Scientist: An arginine on one helix of our target, a bacterial ABM domain-containing protein, meets the starting nanobody with both its side chain and its backbone.

The target sequence is MVIEIATIYVKEEAEVEFVTDFAKGLEVLNRQPGCQGLRWGKRVEPELAYVLEVEWTNIEDHFNFRGTEDYVTFGGFFRQYLSQPPEVVHFEPDN

The starting nanobody is EVQLVESGGGLVQPGGSLRLSCAASGRTSRILAMAWFRQAPGQEREFVAGIIFRNDKTLYADSVRGRFTNSRDNSKNTLYLQMNSLRAEDTAVYYCAATRDYIVDIDDFYWGIDYWGQGTLVTVSS

In silico complex, binder last:
């Protein structure tokens, strides 16, 4: 089991649209093989960013998703609102 | 891991040609597309040419269409960029790039590159 952490940088003028459309996009992510759960929210620290946390059965499930048309569909909900590409890391929980 | 090694850069006169190569090694079986990007001093890295492995579709930036040809060998581990009719504005560091992402168009390459080469310098000057 691994945890994906994505930091998503959002244009200030598009935050409301981002929140609405990103939530719709997460329905695509939620149905993916190996997606065990997710949560997201606004980062407390400046600059404007959101953090998406996804629990994957294994890291290969995340990379399998990225190789599908669903990944393009997912990104299409929100990429226009981003100020830069997301930053993504994975970790194995110790606890 | 995937390693990408570019070669073929150099100094060439305007109107000349160069052929760049990118050898991919390591765990390449999940790579779904490869591309060339370039970066001139003071500029952001820009897409030049790409190839989508599932259908062998080639994509080109408008600035190079008709002058550059992107191709790969039968083993599919080496990407080539044939650059003809070179101009001064083609001067840049050229980077090989590979992705495990599903790619439909040029914008998808900007968002999903997993592996970058070290770059090879192309200088077009008299």
């Amino acid at each position: 089991m691994v945890i994906e952490i994505a930091t998503i940088y959002v244009k200030e003028e598009a935050e409301v649209e981002f929140v609405t459309d990103f939530a719709k996009g997460l329905e695509v992510l939620n149905r993916q093989p190996g997606c065990q759960g997710l949560r997201w929210g606004k980062r407390v620290e400046p600059e404007l960013a959101y953090v998406l946390e996804v629990e994957w059965t294994n890291i290969e499930d995340h990379f399998n998703f990225r190789g599908t048309e669903d990944y393009v569909t997912f990104g299409g909900f929100f990429r226009q609102y981003l100020s830069q590409p997301p930053e993504v890391v994975h970790f194995e929980p110790d606890n | 891991e995937v390693q990408l090694v570019e070669s073929g850069g150099g100094l060439v006169q305007p109107g000349g040609s160069l052929r760049l190569s990118c050898a991919a090694s390591g765990r390449t079986s999940r790579i779904l597309a490869m591309a060339w990007f370039r970066q001139a001093p003071g500029q952001e890295r820009e897409f030049v040419a790409g190839i989508i492995f599932r259908n062998d579709k080639t994509l080109y930036a408008d600035s190079v269409r008709g002058r550059f040809t992107n191709s790969r060998d039968n083993s599919k581990n080496t990407l080539y960029l044939q650059m003809n009719s070179l101009r001064a504005e083609d001067t840049a560091v050229y980077y090989c790039a590979a992705t495990r992402d599903y790619i439909v168009d040029i914008d998808d390459f900007y968002w999903g590159i997993d592996y970058w080469g070290q770059g090879t310098l192309v200088t077009v000057s008299s």

How do they fit together?

Colleague: All the structures and outcomes here are a model's predictions, plausible but untested by experiment. Numbering runs sequentially along each chain. That arginine is target Arg66. From the binder's CDR3 loop, Asp101 and Asp114 form salt bridges with it, and Tyr102 hydrogen bonds to it backbone to backbone. Binder Asp108 and Trp111 engage target Arg79, while CDR1 reaches target Glu60, Asn64 and Gly67.

Scientist: Call the best design so far the reference. What does D101V do in the first round?

Colleague: It is predicted to destabilize the complex. Valine still rests against target Arg66 and Tyr71, but it cannot form the salt bridge to Arg66, which is probably the cost here.

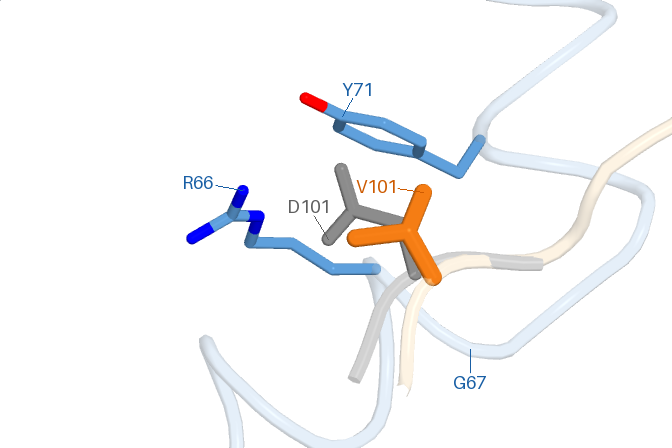
D101V beside target Arg66, Gly67 and Tyr71, with the old side chain gray, the new one orange and the target blue. Here and below, any dashes link polar atoms that lie close in one sampled model; the description keeps to bonds found in a majority of the models.

Scientist: And G112P, further along CDR3?

Colleague: That variant is predicted to bind far more weakly. Binder Gly112 only grazes target Arg66, and with proline there is no dependable placement. The loop may need a backbone shape that glycine allows and proline forbids.

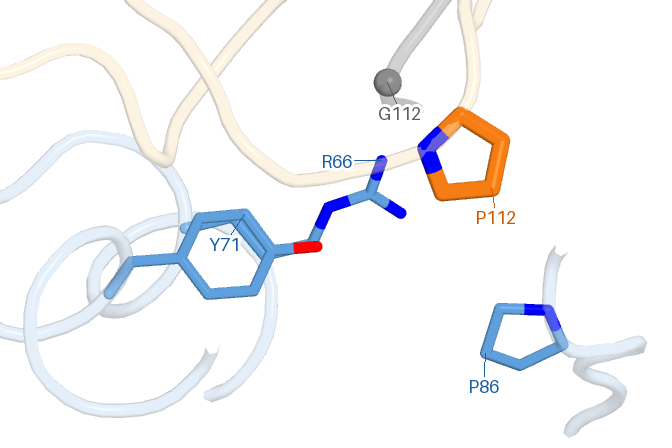
G112P overlaid on the earlier pose, with target Arg66, Tyr71 and Pro86.

Scientist: What about R30K/D101S/D108I?

Colleague: Weaker binding is predicted. Binder Lys30 keeps the hydrogen bond to target Asn64 but loses the salt bridge to Glu60. Ser101 offers target Arg66 a hydrogen bond in place of a charge pair, and Ile108 lets go of target Arg79. Binder Arg100 picks up Glu60, while Trp111 slips off target Gln84. Lost charge pairing may be responsible, though no single substitution can be blamed.

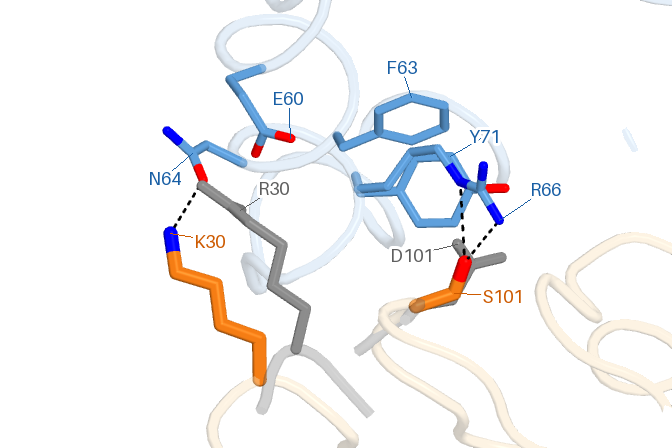
D101S and R30K among target Glu60, Asn64, Arg66 and Tyr71.

Scientist: How does D108M fare?

Colleague: It is predicted to stabilize the complex and becomes the reference. The aspartate pairs with target Arg79, whereas methionine lies against Tyr71, Val72 and Arg79, and binder Asp105 takes over the salt bridge. CDR3 thus seems to gain nonpolar contact while keeping a partner for that charge.

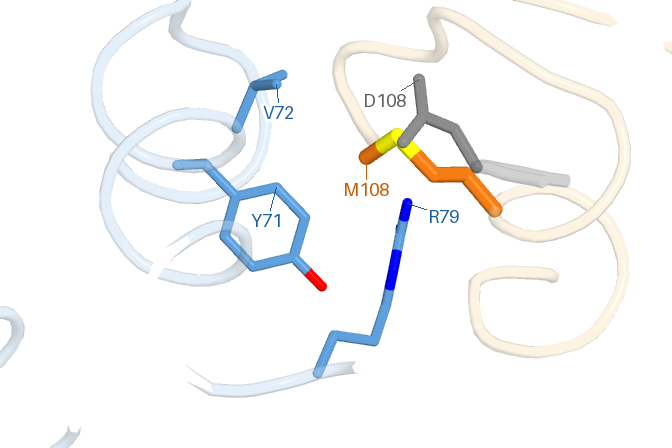
D108M with target Tyr71, Val72 and Arg79.

Scientist: And W111L, in the same loop?

Colleague: This one is predicted to bind more weakly. Tryptophan spans target Arg79, Leu82, Pro85 and Pro86, but leucine reaches only Arg79 and Pro85. That largely nonpolar patch probably suits a broad ring.

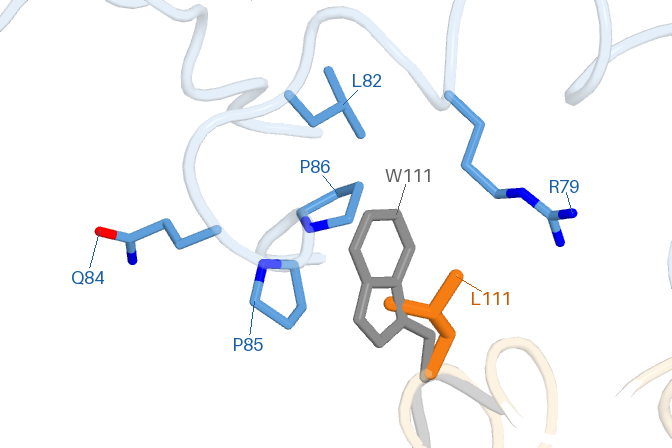
W111L with target Arg79, Leu82, Gln84, Pro85 and Pro86.

Scientist: What comes of D101E/Y102H/M108Y?

Colleague: Together they are predicted to destabilize the complex greatly. The original residues cover the target from Arg66 to Val72 and out to Arg79, and none of their replacements can be located reliably. The contacts therefore cannot tell us which substitution matters.

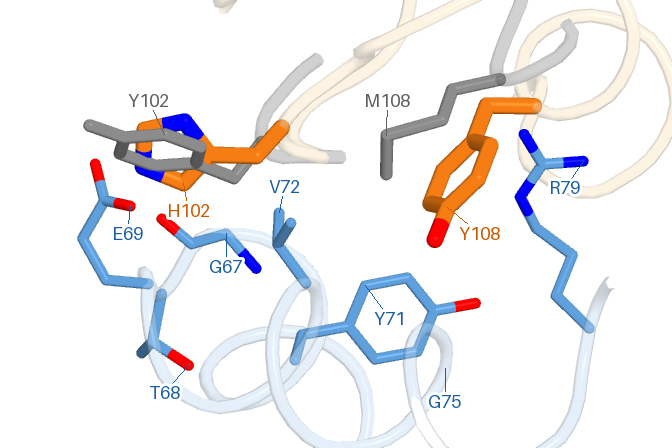
Y102H and M108Y near target Gly67, Glu69, Tyr71, Val72 and Arg79.

Scientist: What does R30K do by itself?

Colleague: The variant is predicted to bind more tightly, so Lys30 joins Met108 in the reference. In CDR1, the arginine's salt bridge to target Glu60 gives way to a hydrogen bond from lysine to Asn64. That exchange does not obviously explain the gain, although binder Arg100 pairs with Glu60 in the new reference.

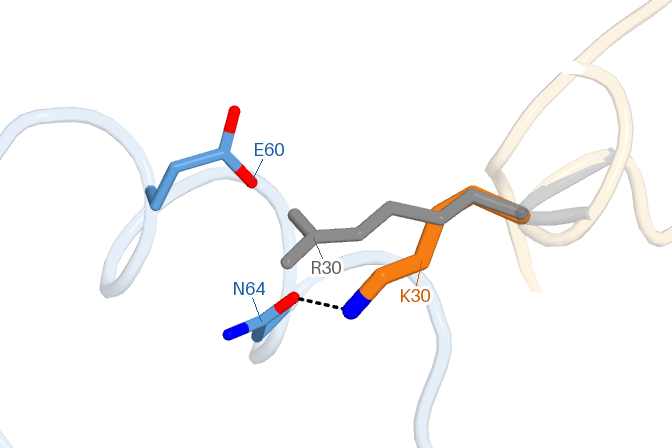
R30K beside target Glu60 and Asn64.

Scientist: And L32I/R100I/Y102W, across both loops?

Colleague: Much weaker binding is predicted. In the reference, binder Leu32 touches target Gly67, Arg100 meets target Glu60 and Phe63, and Tyr102 lies along target Gly67, Thr68, Glu69 and Val72. The variant has no trustworthy arrangement, so lost charge and an oversized ring are only possible causes.

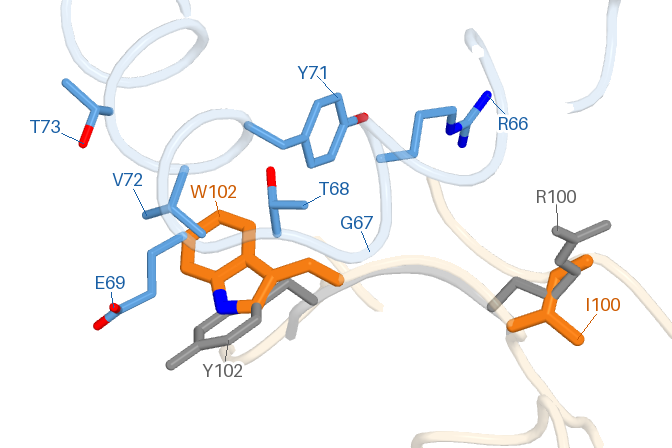
Y102W and R100I overlaid on the earlier pose, near target Arg66, Gly67, Glu69 and Val72.

Scientist: How about Y102S?

Colleague: It is predicted to destabilize the complex severely. Serine retains the backbone bond to target Arg66 and hydrogen bonds to the backbone of Gly67 and Thr68. However, the ring's contact with Gly67, Thr68, Glu69 and Val72 disappears, as does the hydrogen bond to Glu69. A small polar group apparently cannot replace that covered surface.

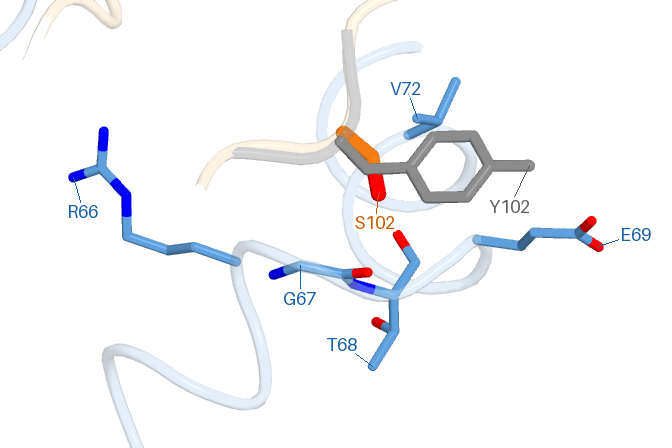
Y102S with target Arg66, Gly67, Thr68, Glu69 and Val72.

Scientist: What happens in the round with L32Y/Y102L/D105H?

Colleague: That design is predicted to bind far more weakly. It alters the binder's contact with target Gly67, the ring beside target Glu69 and the acid paired with target Arg79 all at once. Where the new side chains sit is uncertain, leaving the cause unresolved.

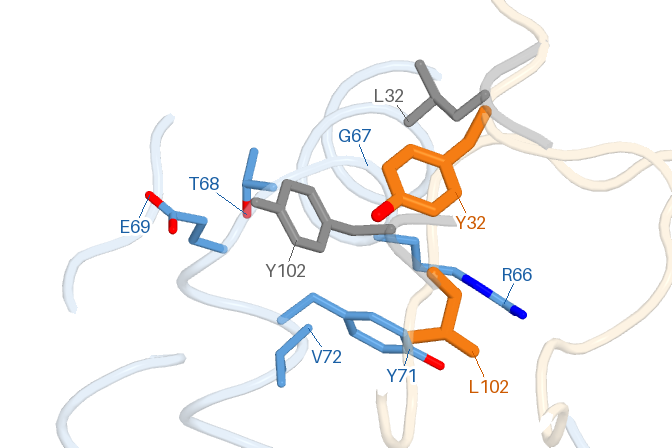
Y102L and L32Y overlaid on the earlier pose, near target Gly67, Thr68, Glu69 and Val72.

Scientist: And D101H?

Colleague: Strong destabilization is predicted. Aspartate fits against target Arg66 and Tyr71 and pairs with the arginine, while histidine finds no well-defined position. Valine also removes the charge with a milder penalty, so histidine's size or shape may add to the problem.

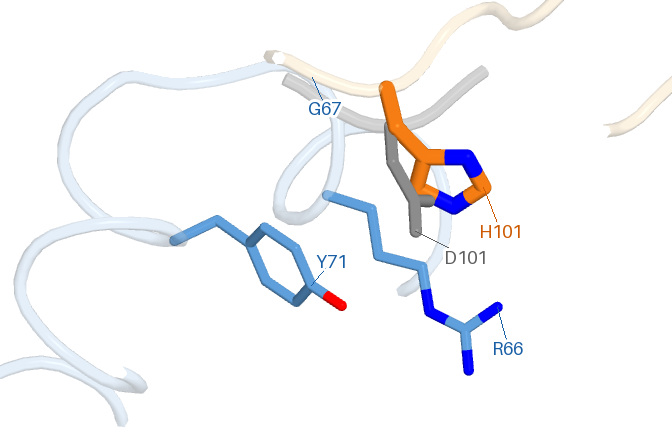
D101H with target Arg66, Gly67 and Tyr71.

Scientist: What about R100P, next door?

Colleague: It is predicted to bind much more weakly. Proline touches target Arg66 but gives up the salt bridge to Glu60 and the contact with Phe63. Binder Asp101 gains a hydrogen bond to target Tyr71, and Asp114 a salt bridge to Arg66, apparently without making up the loss. Proline may also constrain the loop.

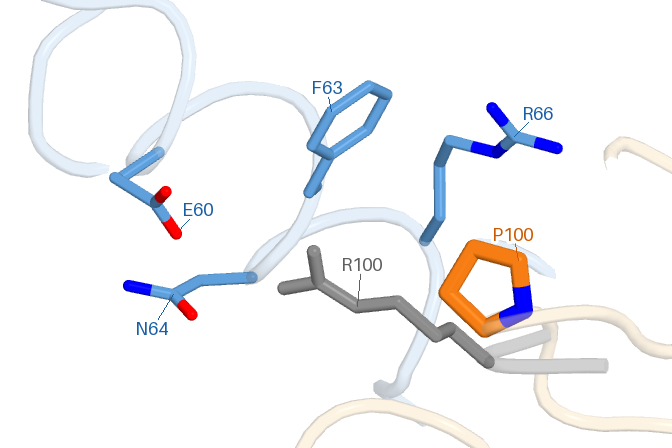
R100P among target Glu60, Phe63, Asn64 and Arg66.

Scientist: Back in CDR1, what does I31T do?

Colleague: Predicted binding is essentially unchanged, and the reference keeps Ile31. Neither side chain has a lasting contact with the target, which fits that result. Binder Trp111 loses contact with target Gln84 at no evident cost.

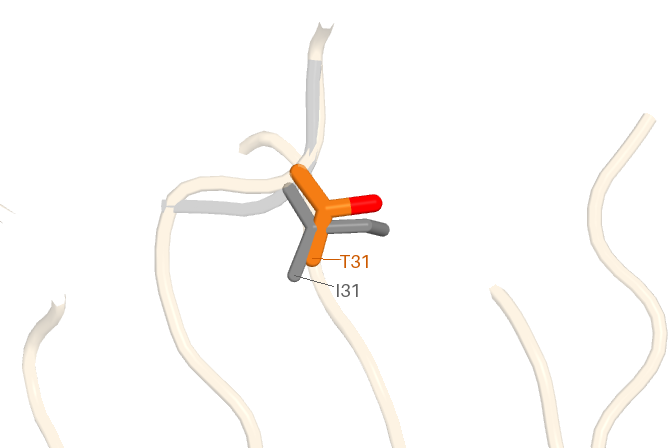
I31T, with no target residue close enough to draw.

Scientist: And K30R/R100Y/Y102L?

Colleague: The combination is predicted to destabilize the complex. Binder Tyr100 keeps target Phe63 but loses Glu60, while Arg30 reaches both, along with Asn64. Leu102 preserves the tyrosine's backbone bond and packing partners, without its hydrogen bond to target Glu69. Elsewhere, binder Arg54, Asp101 and Asp114 gain polar links, while Leu32, Asp101 and Met108 lose packing against target Gly67, Arg66 and Tyr71, respectively. So much shifts that no one cause stands out.

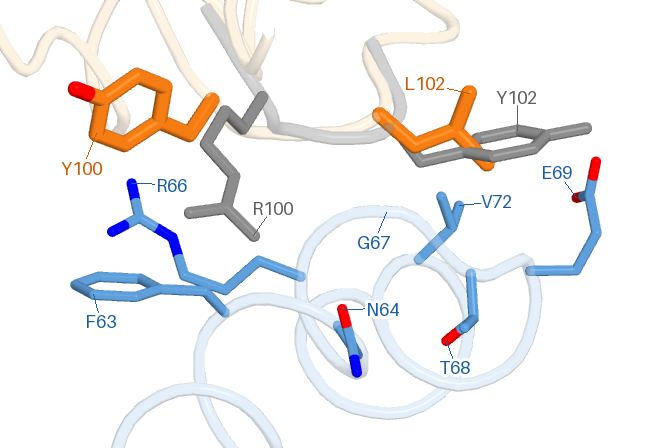
Y102L and R100Y near target Phe63, Arg66, Glu69 and Val72.

Scientist: How does L32H fare?

Colleague: It is predicted to bind more weakly. Both side chains rest on target Gly67, so the contacts do not explain the difference. Perhaps nonpolar leucine is easier to bury there than a polar ring.

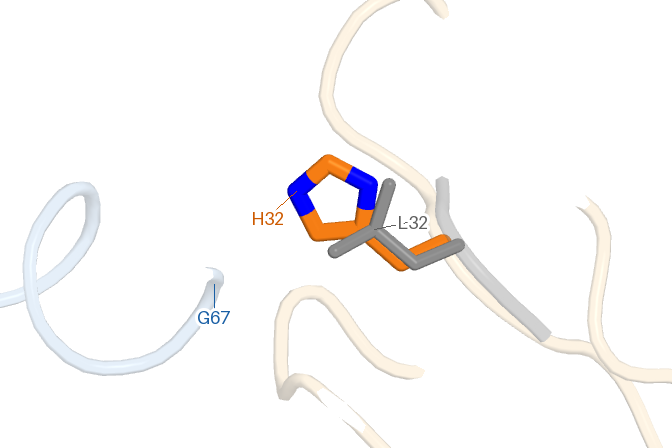
L32H beside target Gly67.

Scientist: What about D101V/D107Q/Y110R in CDR3?

Colleague: This set is predicted to stabilize the complex and becomes the reference. Binder Val101 stays against target Arg66 and Tyr71 without the salt bridge, and Asp114 now pairs with Arg66. Gln107 hydrogen bonds to target Arg79, whereas Asp107 has no steady partner. Neither residue at binder position 110 holds on to the target, and Arg100 leaves target Phe63. D101V alone is unfavorable in the starting design, so its companions or the intervening substitutions probably change the balance.

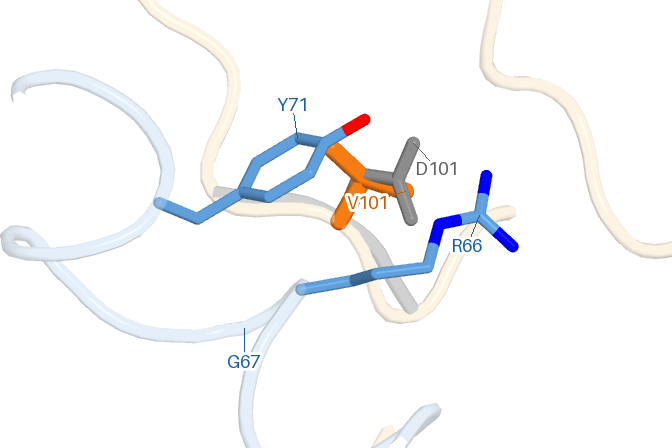
D101V with target Arg66, Gly67 and Tyr71.

Scientist: Which design is best overall?

Colleague: That reference, carrying R30K/D101V/D107Q/D108M/Y110R. It is predicted to bind far more tightly than the start, with a confidently modelled interface.

Its sequence is EVQLVESGGGLVQPGGSLRLSCAASGRTSKILAMAWFRQAPGQEREFVAGIIFRNDKTLYADSVRGRFTNSRDNSKNTLYLQMNSLRAEDTAVYYCAATRVYIVDIQMFRWGIDYWGQGTLVTVSS

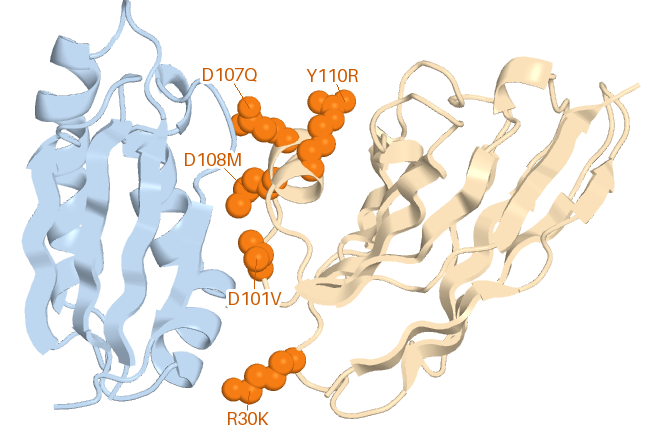
The whole final complex, with the target pale blue, the binder pale orange and the side chains that differ from the start as orange spheres.

Scientist: So what does this target want from a binder?

Colleague: The predictions favor broad packing with polar partners around it. On the binder, that means tyrosine at 102 along target Gly67 to Glu69 and Val72, tryptophan at 111 over target Leu82, Pro85 and Pro86, flexible nonpolar methionine at 108 against target Tyr71 and Arg79, and leucine at 32 on target Gly67. In the final model, positively charged binder Lys30 and Arg100 both engage target Glu60 and Asn64, acidic Asp114 pairs with target Arg66, and polar Gln107 meets target Arg79. Binder position 101 seems to suit a compact side chain, aspartate or valine depending on its surroundings.

The predictions argue against proline at 100 or 112, histidine at 32 or 101, and shrinking Tyr102 to serine or Trp111 to leucine. Giving up a salt bridge appears most acceptable when another binder residue takes over that target charge and the packing is preserved.